# Side-chain changes in a nanobody against a DoxX family membrane protein

Target, a DoxX family membrane protein: MNENIGHLVALIYGVPFIWIGVKHFIDPEWFEPIVPEILGSARFWVYASGAFEILLGIGIIHPMYRSEAALGMALMLIALYWANLNMWINDIPIGGNTFSNRAHVLRGIIQAALIGAALWIGDWIPSRR

Starting nanobody, numbered sequentially along the chain: QVQLVESGGGLVQPGGSLRLSCAASGFTFSLKWMAWFRQAPGKEREGVSWLRINEGYTTYVDSVKDRFTISRHNANNTVYLQMNMLKPEDTAIYYCAAKKSPLSLLGAEDFDYWGQGTQVTVSS

Predicted structure:
């Protein structure tokens, strides 16, 4: 694998997660409705997930910590899919809109792709050289 | 299995240079980190330099920064340690090591494969 391509892919992957994490602190109310009620304080979980997204995004960009951060990102994406399922099952609106079953299925496919991409970026998947 | 064979050690005067080589063979596609460790007589084995195979990231113990350079030749599965401005305290047996885990735990206990070692002696 070309080292420069690996760094570029890591940047393309990590920067959006840093931005989304920052948005959790700028506008937490936008994210709060999708937090499952059983977890309690939605505001706490929005802030906590935002902090994790920022830290893990930065870690993915750094070559030394990339593998640890990528593993953490994959685990976080699995855990966050619970919020996505809650939105689907309960038809929770985001920004005043609800989403079709096809949109939620696409979201799940994209989530699986993001998990796989994280593991690939972090060098957890065996590759030929 | 992976086999590591070091070469390039020897006797050198202070201020001199040596280039160590580590030839890796076997299932080398599984390796994620390669490193050089050293052990002076009566002392604990210490890490010297580390190379992350895929990303090309390198790091060094403070005592050898700006004097030692770790590098890799992709075609030969060979890792080098260029040692410049050698000092008597660099005298040690130098070991090549490799690990399959991509995690950044870089102590001697974290490496899976080891070479036989090559003696470097810097005489004052």
């Amino acid at each position: 694998m070309n080292e420069n391509i690996g760094h570029l892919v890591a940047l393309i992957y990590g920067v959006p997660f840093i931005w989304i994490g920052v948005k959790h602190f700028i506008d937490p109310e936008w994210f709060e409705p999708i937090v499952p009620e059983i977890l309690g304080s939605a505001r706490f979980w929005v802030y906590a997930s935002g902090a994790f997204e920022i830290l893990l995004g930065i870690g993915i960009i750094h070559p030394m910590y990339r593998s640890e951060a990528a593993l953490g990102m994959a685990l976080m994406l699995i855990a966050l899919y619970w919020a996505n399922l809650n939105m689907w099952i309960n038809d929770i609106p985001i920004g005043g809109n609800t989403f079709s079953n096809r949109a939620h299925v696409l979201r799940g496919i994209i989530q699986a792709a993001l998990i796989g991409a994280a593991l690939w970026i972090g060098d957890w998947i065996p590759s030929r050289r | 299995q992976v086999q590591l064979v070091e070469s390039g050690g020897g006797l050198v005067q202070p201020g001199g240079s040596l280039r160590l080589s580590c030839a890796a063979s076997g299932f080398t596609f599984s390796l994620k980190w390669m490193a050089w460790f050293r052990q002076a007589p009566g002392k604990e084995r210490e890490g010297v330099s580390w190379l992350r195979i895929n990303e090309g990231y390198t790091t060094y113990v403070d005592s050898v920064k700006d004097r030692f350079t770790i590098s890799r030749h992709n075609a030969n599965n060979t890792v080098y340690l260029q040692m410049n401005m050698l000092k008597p305290e660099d005298t040690a047996i130098y070991y090549c090591a490799a690990k399959k885990s991509p995690l950044s735990l870089l102590g001697a206990e974290d490496f899976d494969y080891w070479g036989q070692g090559t003696q470097v002696t810097v005489s004052s």

All structures and binding effects described here, however plausible, were computed rather than measured.

## The loops facing target P63 to E68

P102V, in the binder's CDR3, was predicted to be strongly unfavorable for binding. The proline had rested against target S67, D123 and W124, and with valine the nanobody could not be placed reliably. A branched, nonpolar side chain may fit this site poorly.

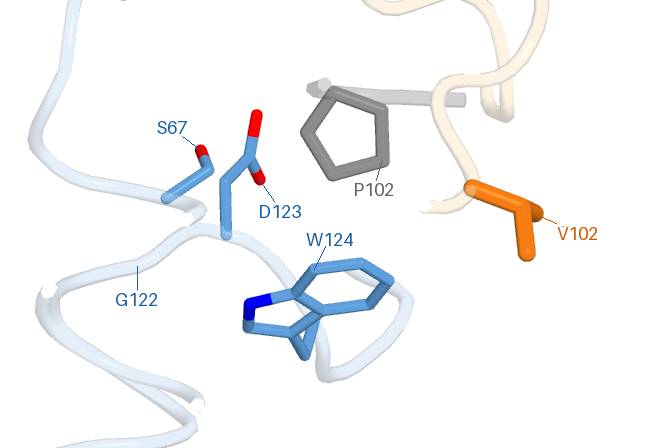
P102V laid onto the earlier pose, with the old side chain gray, the new one orange and target S67, G122, D123 and W124 blue. These views use one predicted model apiece and draw its polar contacts as dashes; the text counts only contacts that most of the models share.

The predicted affinity with Y57F, in CDR2, roughly equaled that of the baseline, the best design so far. Both rings lay against target P63 and M64, suggesting that the hydroxyl mattered little. Binder N54 lost a hydrogen bond to target R129, and Y57 was retained.

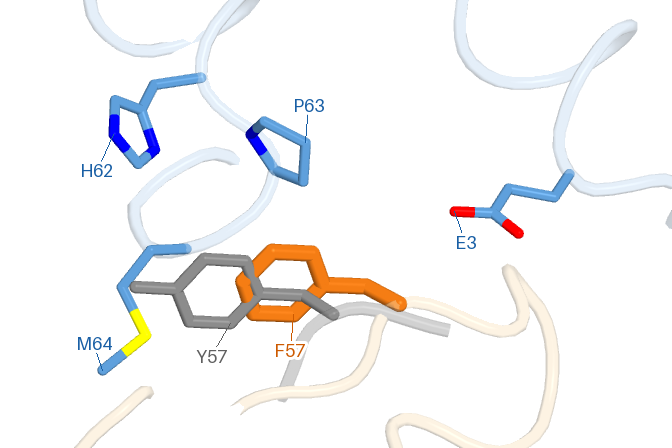
Y57F beside target E3, H62, P63 and M64.

With E55S+L103H, modelled binding fell sharply. In CDR2, E55 had sat near the like-charged target D123, while L103 in CDR3 had touched target E68 and W124. No dependable pose emerged, so any relief of repulsion was apparently outweighed, perhaps by the loss of leucine packing.

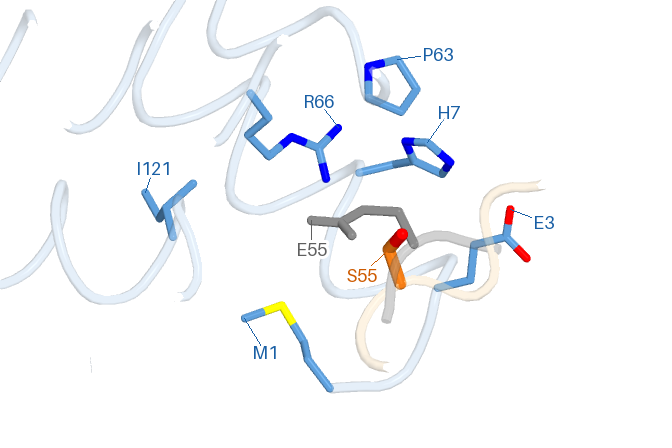
E55S among target E3, H7, P63 and R66.

For L31I+Y57D, the computed effect on binding was a large decrease. L31 in CDR1 had no stable partner, whereas Y57 had covered target P63 and M64. The variant found no clear binding position. A carboxylate on that nonpolar patch was a likely cause, though not tested alone.

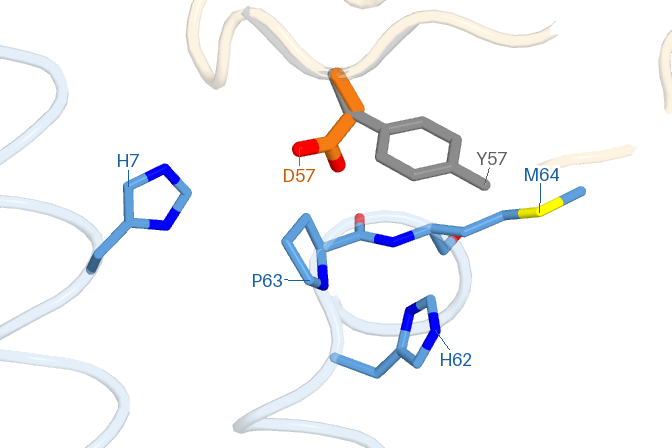
Y57D laid onto the earlier pose, near target H62, P63 and M64.

## CDR1 and CDR2 around target D123 and M64

I53T+N54M, both in CDR2, was predicted to favor binding and became the baseline. Position 53 lost contact with target R129. M54 traded asparagine's hydrogen bonds to target D123 and R129 for packing against target M1, I121 and D123. Binder Y57 also reached target H62, and binder E55 no longer sat close to target D123. Broader packing and less repulsion could explain the pair's gain.

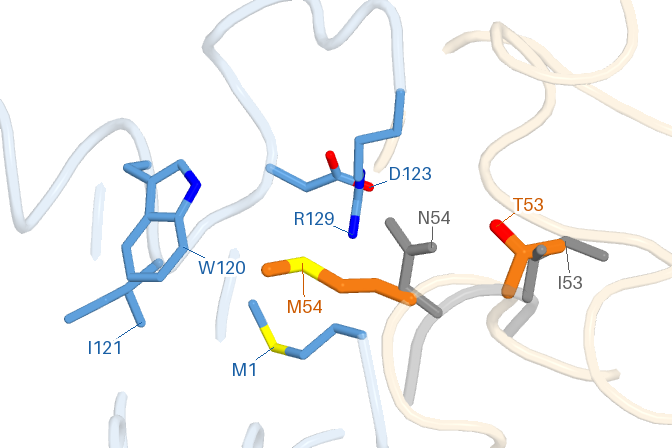
I53T+N54M with target M1, I121, D123 and R129.

The modelled affinity of K32R+S104T trailed the baseline's. In CDR1, R32 kept lysine's salt bridge to target D123 and added a hydrogen bond to its backbone. In CDR3, T104 kept serine's hydrogen bonds to target E68 and added one to the backbone of target M64. These contacts did not explain the decline.

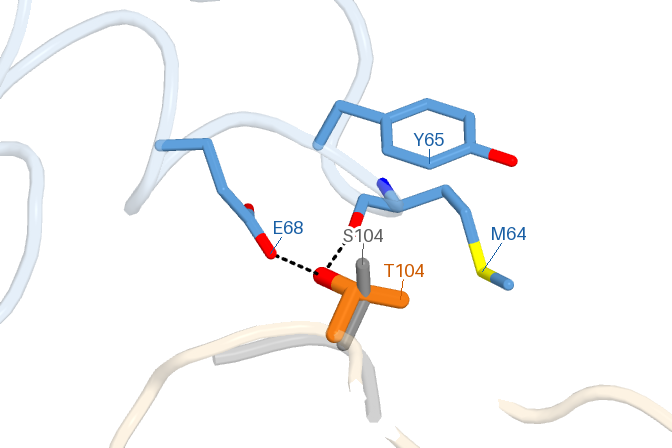
S104T beside target M64, Y65 and E68.

When W33F was made in CDR1, predicted binding dropped steeply. The tryptophan had only grazed target M64, yet phenylalanine left the complex without a reliable arrangement. So little contact could not account for this; the larger ring may support the binder's own loops.

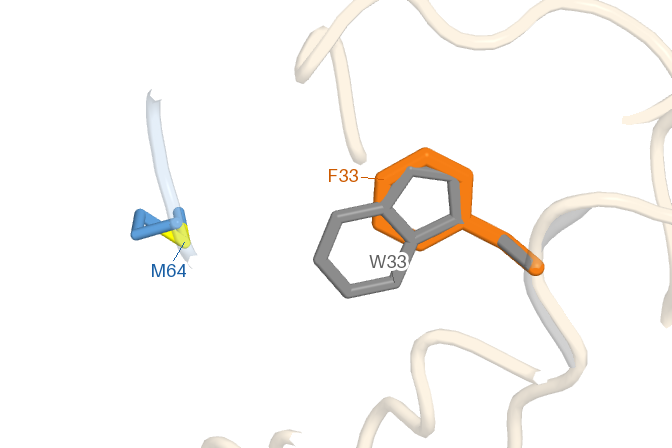
W33F laid onto the earlier pose, next to target M64.

## Target S67, E68 and W124

R52M+L103R registered a large decrease in computed binding. Methionine could not replace the hydrogen bond from R52, in CDR2, to target S67, and arginine put a charge where leucine had met target E68 and W124. No trustworthy pose remained, and either change could have been responsible.

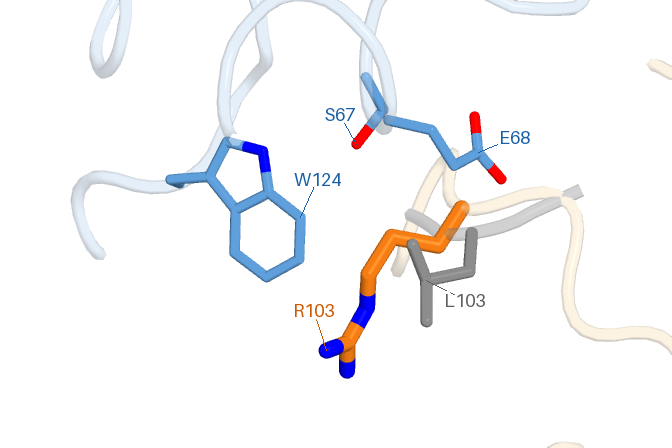
L103R near target S67, E68 and W124.

L103F+S104T was highly unfavorable for predicted binding. F103 kept leucine's partners and reached target L71, while T104 preserved the hydrogen bonds to target E68. Binder Y57 lost contact with target H62. That seemed too little to explain the drop, although the added bulk may have strained the fit.

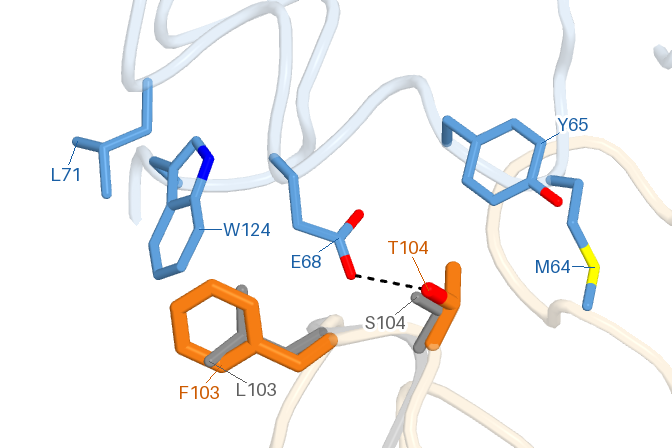
L103F+S104T with target M64, E68, L71 and W124.

The affinity expected from S104R fell far short of the baseline's. Serine had nestled against target M64 and bonded to target E68 through both backbone and hydroxyl. Arginine gave no convincing pose despite its complementary charge, suggesting that size and hydrogen-bond geometry mattered more here.

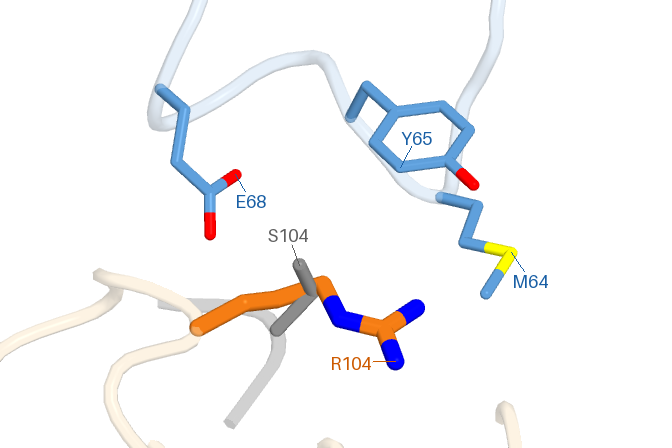
S104R beside target M64, Y65 and E68.

With E55Y+L103K, modelled binding went down. E55, by now in a salt bridge with target R66, gave way to a tyrosine that hydrogen-bonded to target H7 and I121. K103 only brushed target E68 and W124. The lost bridge and packing apparently outweighed the gains, which included binder F29 touching target R129 and binder R52 pairing with target D123.

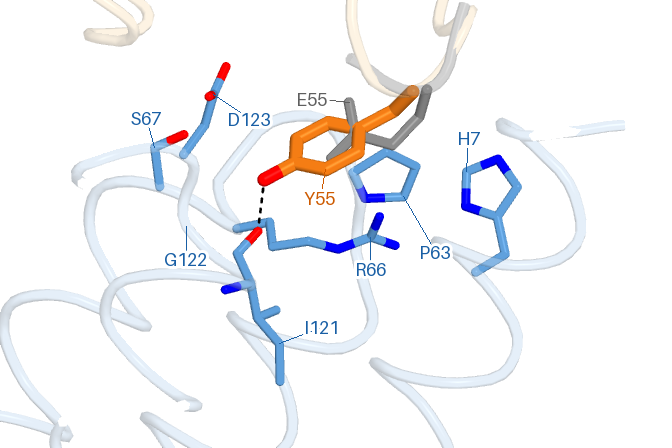
E55Y among target H7, R66, I121 and D123.

For L103F+S104L, the prediction was a large loss of binding. Both side chains grew beside target E68, and position 104 lost the hydroxyl that had bonded to it. The nanobody had no well-defined placement, consistent with crowding, the missing bond or both.

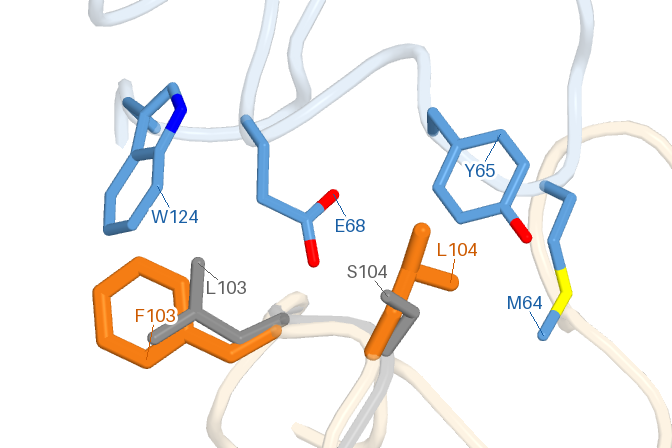
L103F+S104L laid onto the earlier pose, near target M64, E68 and W124.

## The target's C-terminal tail and the H62 to S67 stretch

F29E+Y57H was predicted to be unfavorable for binding. In CDR1, F29 had skimmed target S127 and R128, and E29 instead lay against target R129. H57 kept target P63 but lost H62 and M64. Binder P102 gained a backbone hydrogen bond to target S67 and contact with D123, which perhaps could not offset the smaller ring's reduced coverage.

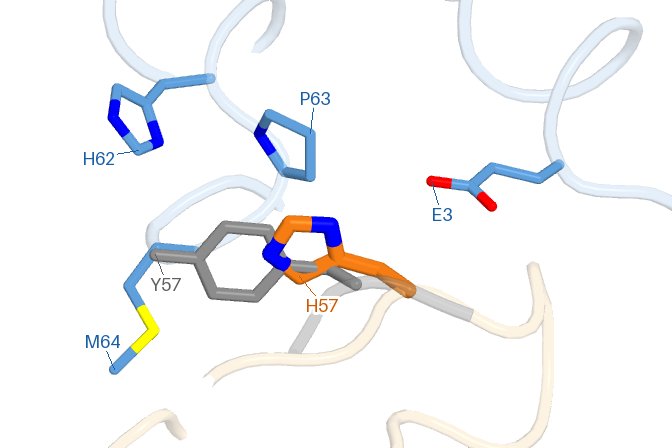
Y57H beside target H62, P63 and M64.

The computed affinity of F29D+P102N exceeded the baseline's, and both changes were carried forward. D29 settled against target R129. N102 kept proline's packing with target S67 and W124, adding hydrogen bonds to S67 and to the backbone of target G122 and D123. Binder S104 also reached target Y65. An amide can satisfy polar groups as neither proline nor valine can, a plausible source of the gain, though the changes were not separated.

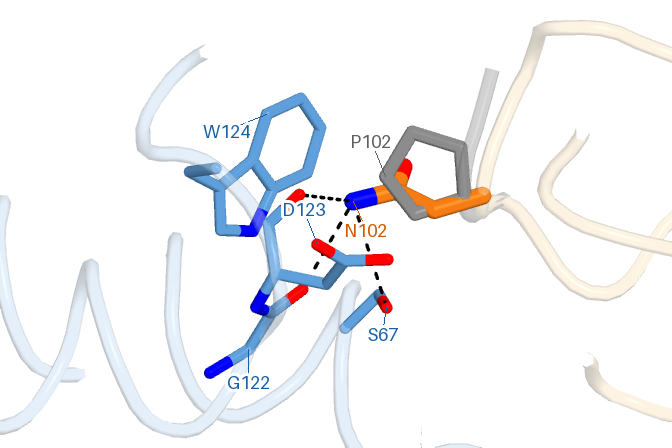
P102N among target S67, G122, D123 and W124.

When D29Y was made, predicted binding stayed about level, and the baseline kept D29. Tyrosine made only glancing contact with target S127 and R129, where aspartate had leaned on R129. Position 29 therefore seemed tolerant.

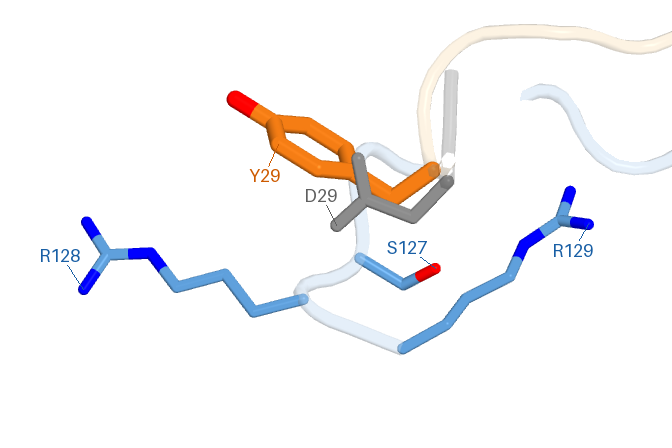
D29Y near target S127, R128 and R129.

S30L+Y57Q brought a large decrease in modelled binding. S30 in CDR1 had no lasting target contact, while Y57 had lain over target P63 and M64. The variant could not be positioned with confidence. Losing the ring was the likelier cause, but an effect of L30 could not be excluded.

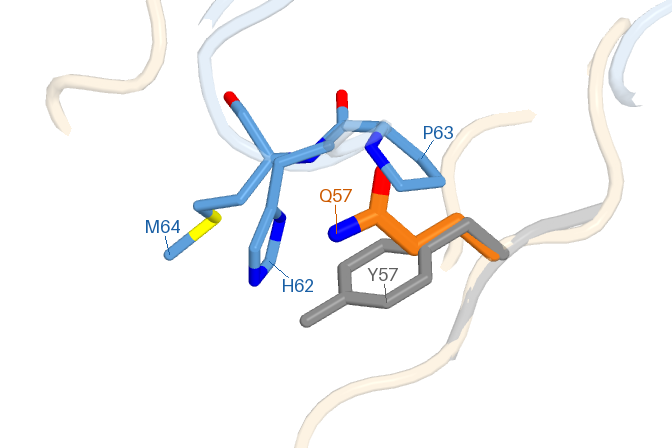
Y57Q laid onto the earlier pose, beside target H62, P63 and M64.

## CDR2 around target R66 and S67

R52K was predicted to be strongly favorable for binding and entered the baseline. Lysine kept the hydrogen bond to target S67 and added others to the backbone of target P63 and M64. Its compact ammonium group may fit among these carbonyls better than arginine's broad guanidinium. Binder D29 and K32 gained hydrogen bonds to target R129 and D123, respectively, although some contacts lapsed, including the salt bridge from binder E55 to target R66.

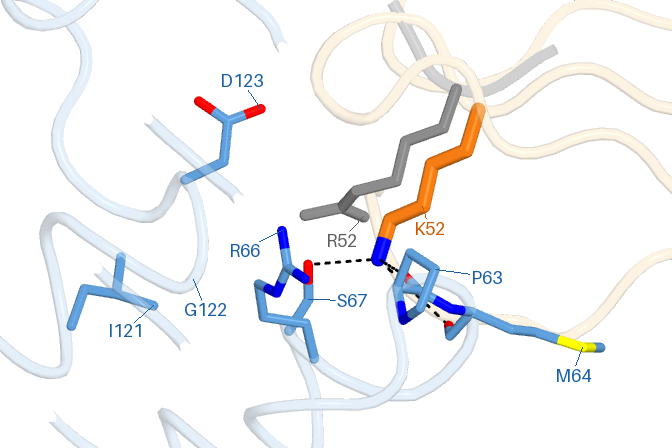
R52K with target P63, M64, R66 and S67.

The predicted affinity with E55Y alone lagged far behind the baseline's. Glutamate had lain against target H7, P63 and R66, with a backbone hydrogen bond to H7. Tyrosine kept only R66 of these, touched target G6 and bonded to the backbone of target I121. Binder K32 and K52 lost hydrogen bonds to target D123 and M64, respectively, suggesting that the ring disturbed neighboring contacts.

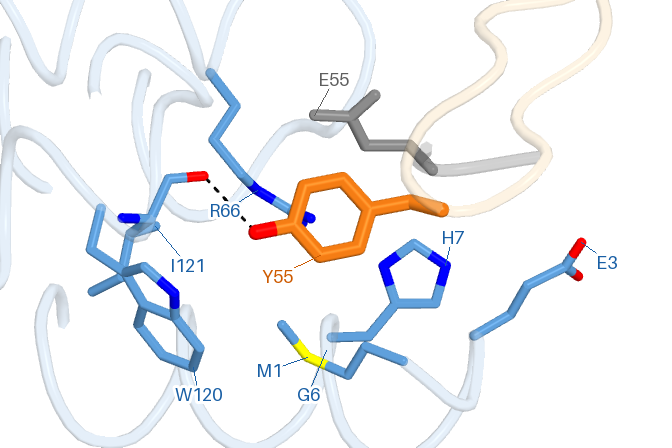
E55Y among target G6, H7, R66 and I121.

## The whole interface

The best design carried F29D+R52K+I53T+N54M+P102N. Its interface was modelled with confidence, and its predicted binding was far better than the starting nanobody's.

Its sequence: QVQLVESGGGLVQPGGSLRLSCAASGFTDSLKWMAWFRQAPGKEREGVSWLKTMEGYTTYVDSVKDRFTISRHNANNTVYLQMNMLKPEDTAIYYCAAKKSNLSLLGAEDFDYWGQGTQVTVSS

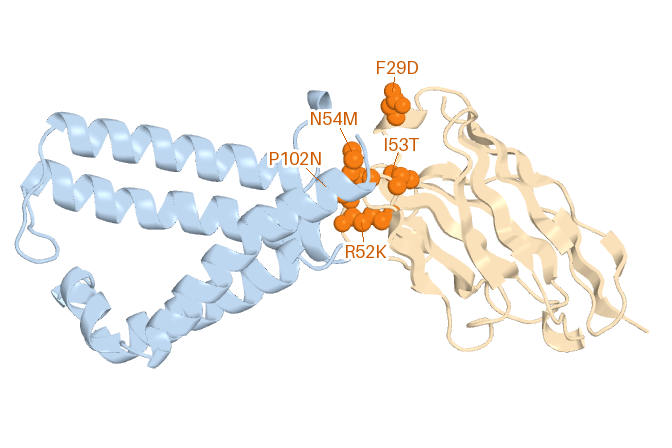
The whole complex, with the target pale blue, the binder pale orange and side chains that differ from the start as orange spheres.

The predictions favored compact polar groups that reach the target's backbone. The clearest case was lysine at binder position 52, bonding to target P63, M64 and S67. Asparagine at 102 similarly linked target S67 with G122 and D123, and methionine at 54 ended up against target D123, R128 and R129, though each arrived with a second change. Binder K32 supplied a salt bridge to target D123.

Around these, the predictions favored tyrosine or phenylalanine at binder position 57 over target P63 and M64, leucine at 103 against target E68 and W124, and a small serine at 104 bonding to E68. They also favored keeping binder W33 and E55, while position 29 allowed more freedom.

The single changes to avoid were W33F, E55Y, P102V and S104R. Small or polar replacements at 57, aromatic or charged ones at 103, and threonine or leucine at 104 also fared poorly, but were seen only in pairs. Added contacts alone did not guarantee better predicted binding.